Mutations in an antibody Fv against an Hpt domain-containing protein

Our target is an Hpt domain-containing protein from Uliginosibacterium, possibly a single domain of it: MEIDLSRYLPQYFEESASCVQRLTESLEHLLQDGWDAATADAASRAAHCIKGNSGAFGFNEIGALAAELEYALRHAGRGYDTQNAAFIADCHAARQLLEKLLDARLRGLGIDAGAAQAAAIQLQRWQLQQGVCNDRA

Here is the starting Fv, with VH and VL each numbered sequentially: VH: QVQLQESGPGLVAPSQSLSITCTVSGFSLTSYSVNWVRQPPGKGLEWLGMIRTSGSTKYNSALKSRLSISKDNSKSQVFLKMNSLHTDDTARYYCARLEFGGMDYWGQGTTLTVSS VL: DIVLTQSPASLSASVGETVTITCRASGNVNNILAWYQQKQGKSPQLLVYYADRLADGVPSRFSGSGSGTQYSLKINSLQPDDFGSYYCQHLKGSSFTFGGGTKLEIK

A model of the two together, with the target as the first chain:
């Protein structure tokens, strides 16, 4: 069965905007009120939502960056200081870039794939510090 | 282009209420929290409170009983209300966008004078 | 609430000098600390966030440092445009307090 995915683009962008809102709120809580596992899990699930159907629409830069952010948030507290402002700042930078990439795709504009890759690499460095095995699907 | 602009009554008598509106452009209130800060003449900055993307709020504990922050996402407006005004509430009032760890864009501020 | 104590309250310096402003917190703020510049009659402008990260467009002669309860803003090679007031602020917990400010004046 073939599905016309173009008619689902408006829903994809609407859902992704909602997930960016939830991600923003969760990251603000982690910064302001300190680390907790439930809020970190909520942030990770919001990043997962942004990752969702990105591949189906060919938005691989969004999917890859969202996947790195999801993974970093899911594994935080397993070996690196989760109250470290530098980690939260890198998560925030990734969220900012996801918002810009989503807006560029919504408007049919050019995307900065190099910036997306650089942000993903920066998030990956946190995992190397804690020695987490990179067995991503 | 990110902009914030405050508008308020300018002069208010003691014991009355203040209402200030922050109108934003160049960003969505569903993506960024907004904070209120005031500065009395010749003095430093005082944080008043914030409203998150979700609509939840946080207030300066010393002023919480007199403050209310709300917003209208569709109008791109954030509202500050303060009851039971004192002459000590004379200040310039700013709204500012929070960008995780710092307020990166500020309005020009609006002056409130509380005087009989 | 966490109290921020800035020092000095004022200082005079010449163009080309290097100055350091400190901000001491009454409790650990975990590097969740920002620095702002305010020129007379103007709104504050963000310089540094997360203790040591420069905001967009801020010259590299500004730098932040510190951890725990002790933080500093350093300005290398002062320019005429750097004179004004500087504030630290933490964003941890229930209230996001500012320091008392430091006025930087031309000598």

Every structure and binding effect we discuss is a computed prediction, not a measurement.

We begin with VH R52G. This CDR-H2 arginine makes a hydrogen bond to target Q32 and a salt bridge with target D33. The mutation is predicted to diminish binding severely. With glycine there, the Fv cannot be placed on the target with any confidence, which suggests that the long, charged side chain helps anchor it. The starting design remains the parent sequence.

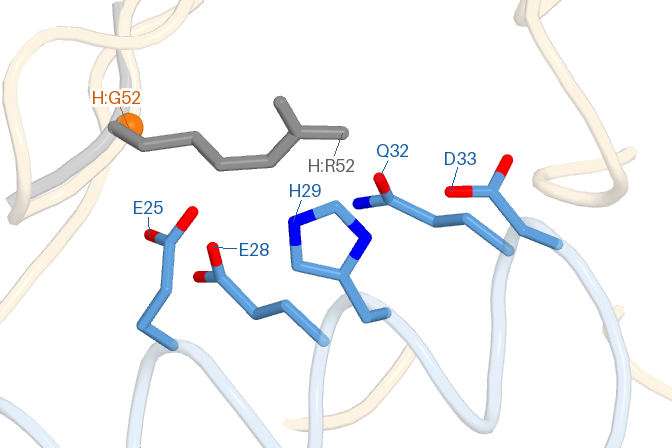
VH R52G is laid onto the earlier pose, with the old side chain gray, the new residue orange, and target E25, E28, H29, Q32 and D33 blue. Each close-up shows one of several predicted models, with close polar atoms joined by dashes; the description keeps to bonds found in a majority of the models.

Next comes VH F100W + VL N30G. The phenylalanine, in CDR-H3, rests against target L27, E28, L31 and H92, while the CDR-L1 asparagine only grazes target Q83 and A85. This mutant is predicted to bind worse, and we leave it behind. No reliable arrangement of the complex emerges. Tryptophan may be too bulky for that patch, but we cannot separate its effect from that of the glycine.

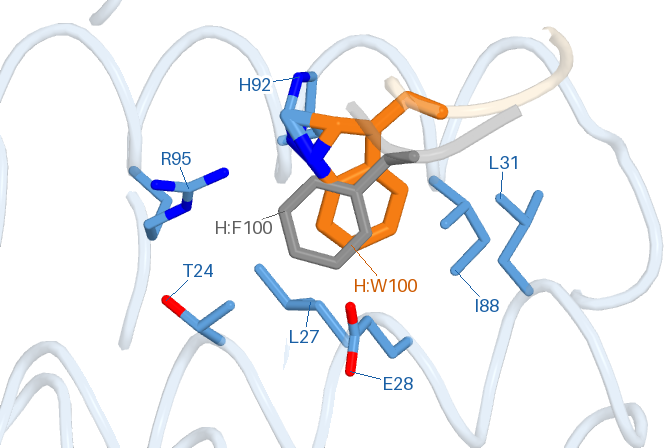
VH F100W is shown with target L27, E28, L31 and H92.

Now consider VH L98V, at a CDR-H3 leucine that just brushes target Q32. Predicted binding is essentially unchanged, and we keep the parent sequence. Valine has no lasting contact with the target, so the leucine's light touch probably contributes little.

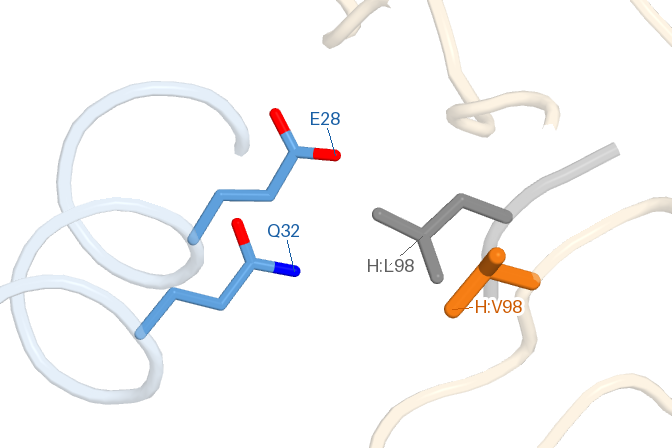
VH L98V appears with target E28 and Q32.

VL F96Y adds a hydroxyl to a CDR-L3 ring that lies against target Q32. The modelled interaction gets much weaker, so phenylalanine stays. We have no dependable structure of this mutant to inspect. One possibility is that the hydroxyl finds neither room nor a hydrogen-bonding partner.

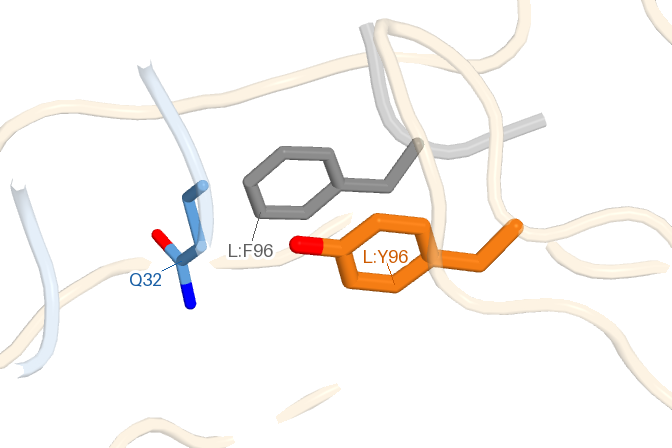
VL F96Y is drawn beside target Q32.

With VH F100L we return to the ring that sits on target L27, E28, L31 and H92. The predicted effect is positive, and this mutant becomes the parent sequence. Leucine gives up target L31 but holds on to L27, E28 and H92. Elsewhere, hydrogen bonds appear from VH S54 to target E25 and from VL Y50 to target H92. A smaller hydrophobic side chain plausibly covers the patch while letting the neighbouring loops settle against the helices.

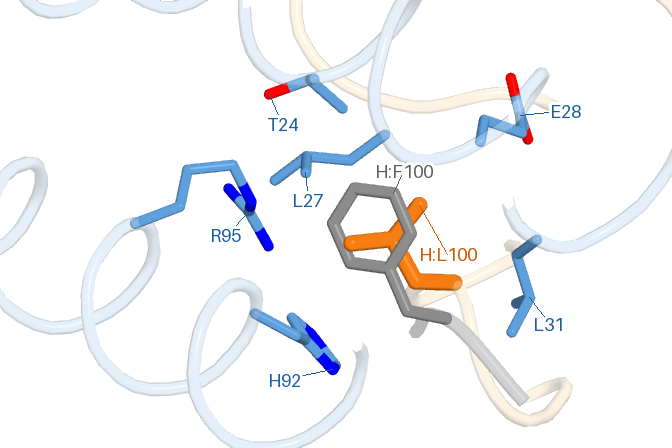
VH F100L is shown among target L27, E28, L31 and H92.

Our next mutation is VL Y50S, in CDR-L2. The tyrosine leans on target L31, A89 and H92, and makes that hydrogen bond to H92. The mutant is predicted to bind far worse and is discarded. Its position on the target is uncertain, probably because serine, although it keeps a hydroxyl, has neither the reach nor the broad surface of the ring.

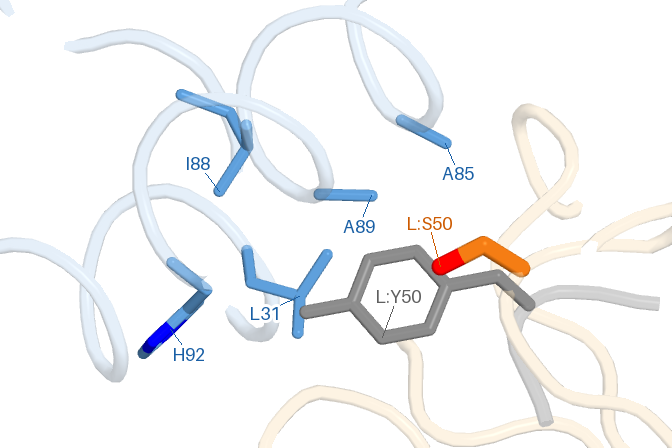
VL Y50S appears with target L31, A89 and H92.

VL Y50H + VL F96S changes the same tyrosine along with the phenylalanine beside target Q32. Together they are predicted to diminish binding, and the parent sequence stands. Histidine still meets target L31 and A89 but loses H92. Serine makes no persistent contact, and VH M50 now lies against target Q32. Also gone are the hydrogen bonds from VH Y32 to target E99 and VH S54 to target E25, and the packing of VH T53 against target Q21. Histidine seems a partial substitute for tyrosine, though either mutation could account for the decline.

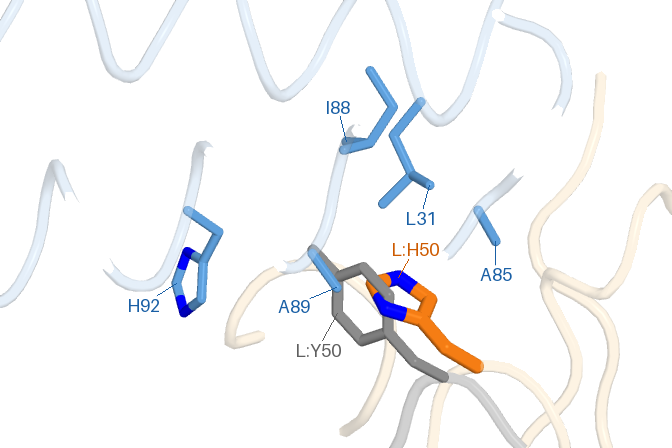
VL Y50H is drawn with target L31, A89 and H92.

Now take VH T53S + VH E99T. The CDR-H2 threonine touches target Q21 and hydrogen-bonds to target E25. The CDR-H3 glutamate lies along target H92 and Q96, hydrogen-bonds to both, and forms a salt bridge with target R95. Here the predicted effect is strongly negative, and we keep neither mutation. Serine only skims target Q21, E25 and E28, and threonine hardly reaches target H92 and Q96. Although VH S54 gains packing against target E25, VL Y50 loses its hydrogen bond to target H92 and VL R53 leaves target A89. Losing the glutamate's charge and reach is a plausible cause, but the serine may share the blame.

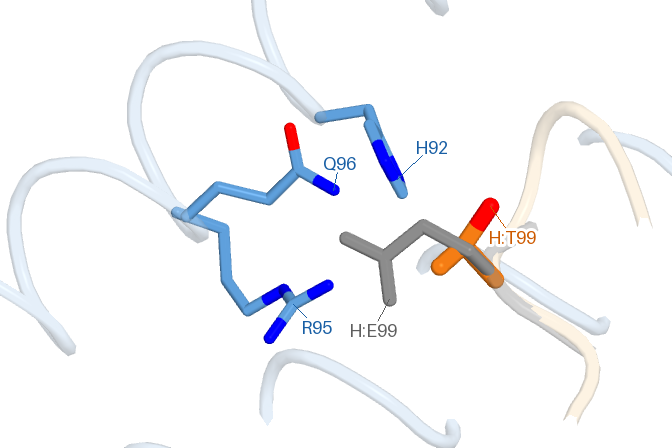
VH E99T is shown with target H92, R95 and Q96.

VH T53L replaces that same threonine, with its contact to target Q21 and its hydrogen bond to target E25. The modelled interaction gets stronger, giving us a new parent sequence. Leucine settles against target T24 and E25. VH T30 gains a hydrogen bond to target Q21 and VH R52 now rests on target H29, while VH E99 loses a hydrogen bond to target H92. Even polar residues offer carbon surface, and covering it may be worth more here than the threonine's hydrogen bond.

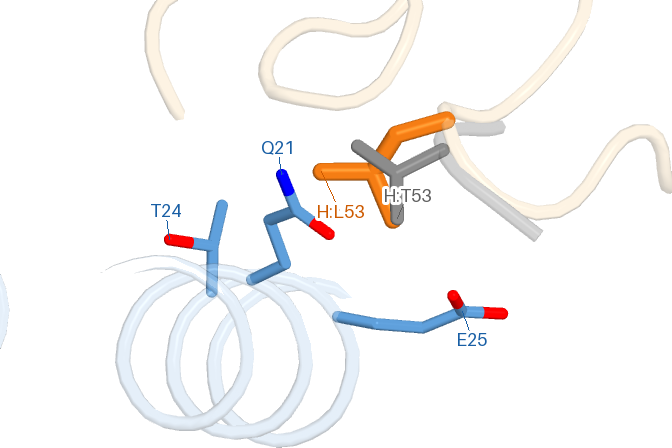
VH T53L appears with target Q21, T24 and E25.

In this background, VH L100F puts phenylalanine back where leucine contacts target L27, E28 and H92. This mutant is predicted to bind worse, so leucine stays. The ring retains only target H92, and VL Y50 loses both its packing and its hydrogen bond with that histidine. We have now seen the exchange in both directions, and it suggests that a ring here keeps the tyrosine from engaging target H92.

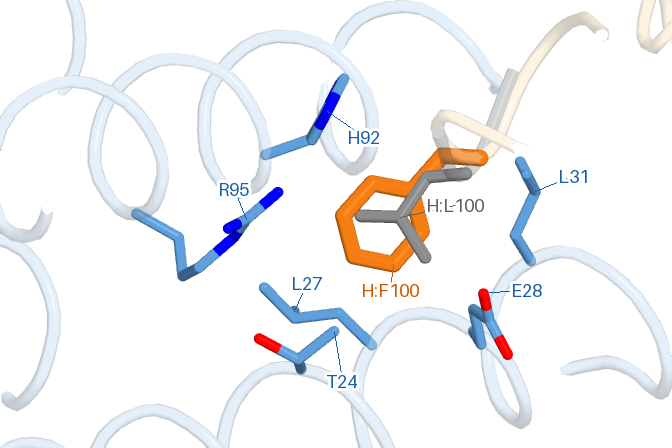
VH L100F is drawn among target L27, E28, L31 and H92.

Next is VL N30T. In the current parent sequence, this asparagine rests on target Q83 and hydrogen-bonds to its backbone. The predicted effect is about neutral, and the mutation is not carried forward. Threonine makes only glancing contact with target Q83 and A85. Perhaps the lost hydrogen bond is exposed enough for water to replace it cheaply.

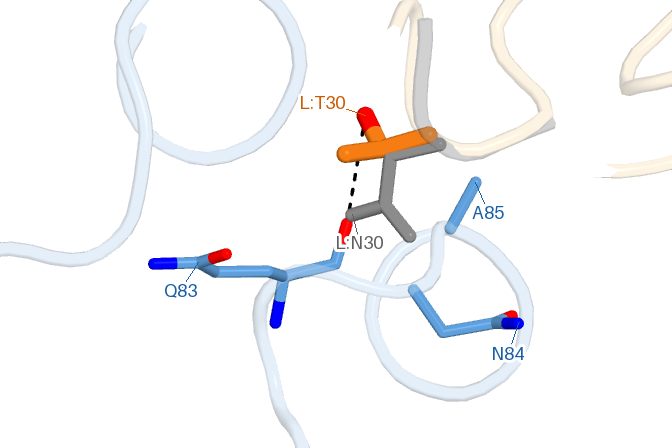
VL N30T is shown with target Q83, N84 and A85.

VL I32V + VL L91M alters a CDR-L1 isoleucine that sits against target L31 and a CDR-L3 leucine that scarcely meets target Q32. The pair is predicted to boost binding, and both mutations enter the parent sequence. Valine keeps the contact with target L31, and methionine lightly brushes target L31 and Q32. VH L100 now reaches target R95, while VH Y32 loses its hydrogen bond to target E99 and VH L53 comes away from target E25. These contacts do not clearly explain the gain, and we cannot credit either mutation alone.

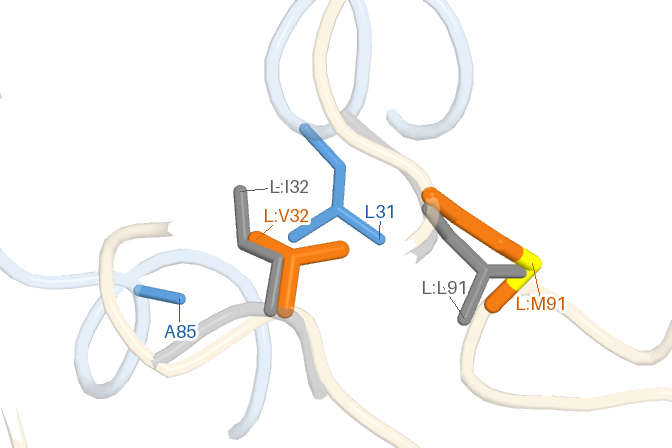
VL I32V + VL L91M appears with target L31 and A85.

VL N31G removes a CDR-L1 side chain in faint contact with target A85. The modelled interaction stays about as strong, and we retain the parent sequence. Glycine grazes the same alanine, and VH L100 loses its contact with target R95. Apparently neither that contact nor the asparagine side chain matters much.

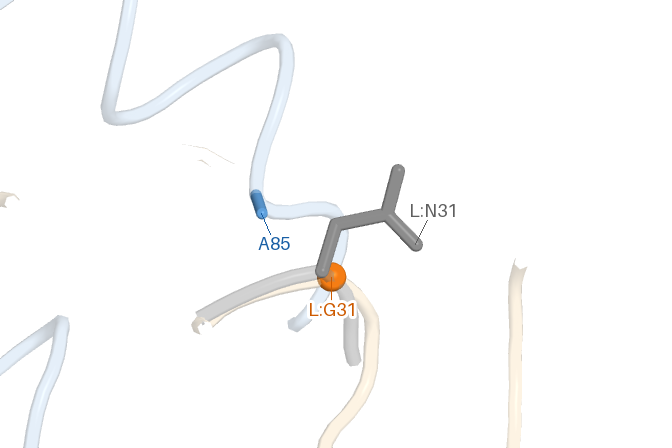
VL N31G is drawn beside target A85.

VH Y32N changes a CDR-H1 tyrosine that by now only skims target E99. The mutant is predicted to bind about as well as the parent sequence, which we keep. Asparagine forms no stable contact, and packing is lost between VH E99 and target H92 and between VH L100 and target R95. The tyrosine seems dispensable in this background.

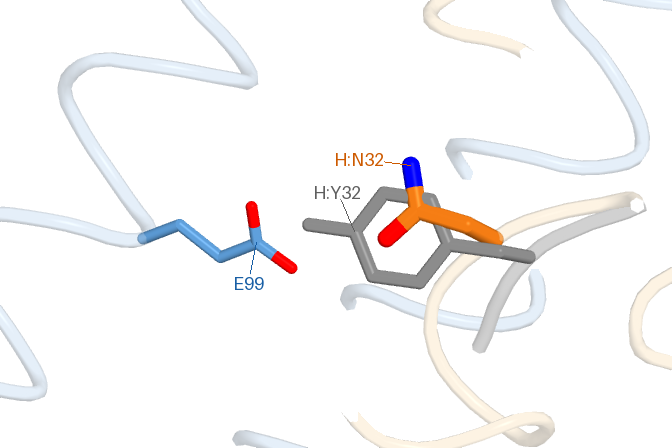
VH Y32N is shown with target E99.

Our best design therefore carries VH T53L + VH F100L + VL I32V + VL L91M. It has a confidently modelled interface and is predicted to bind far better than the starting Fv.

Here is its sequence: VH: QVQLQESGPGLVAPSQSLSITCTVSGFSLTSYSVNWVRQPPGKGLEWLGMIRLSGSTKYNSALKSRLSISKDNSKSQVFLKMNSLHTDDTARYYCARLELGGMDYWGQGTTLTVSS VL: DIVLTQSPASLSASVGETVTITCRASGNVNNVLAWYQQKQGKSPQLLVYYADRLADGVPSRFSGSGSGTQYSLKINSLQPDDFGSYYCQHMKGSSFTFGGGTKLEIK

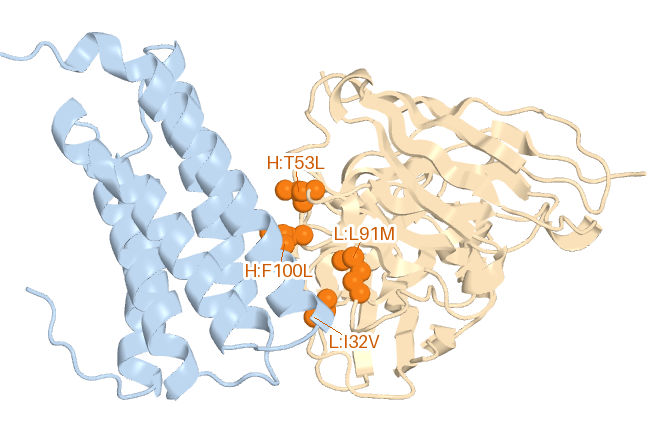
The whole final complex is shown with the target pale blue, the binder pale orange, and the side chains that differ from the start as orange spheres.

So what does this target want from a binder? Around target E28, Q32 and D33, the predictions favor positive charge and hydrogen bonding. VH R52 engages all of these residues, VH K58 pairs with target D33, and VH S33 bonds to target E28. Target Q32 also takes a backbone hydrogen bond from VL G93 and the plain aromatic ring of VL F96. Further along the target, the favored design matches charge with charge, setting VH E99 against target R95 and VL R53 against target D90. Of these binder positions, only VH R52 and VL F96 are tested by single mutations.

Between those polar groups, the predictions favor leucine at VH 100, against target L27, E28 and H92, and tyrosine at VL 50, spanning target L31, A89 and H92. They also favor leucine at VH 53, near target Q21 and T24, and VL V32 with VL M91 as a pair. The single mutations tried at VH 32, VH 98, VL 30 and VL 31 make little predicted difference.

Finally, the predictions argue against stripping away VH R52, shrinking VL Y50, adding a hydroxyl to VL F96, putting an aromatic ring at VH 100, or shortening VH 53 and VH 99 together.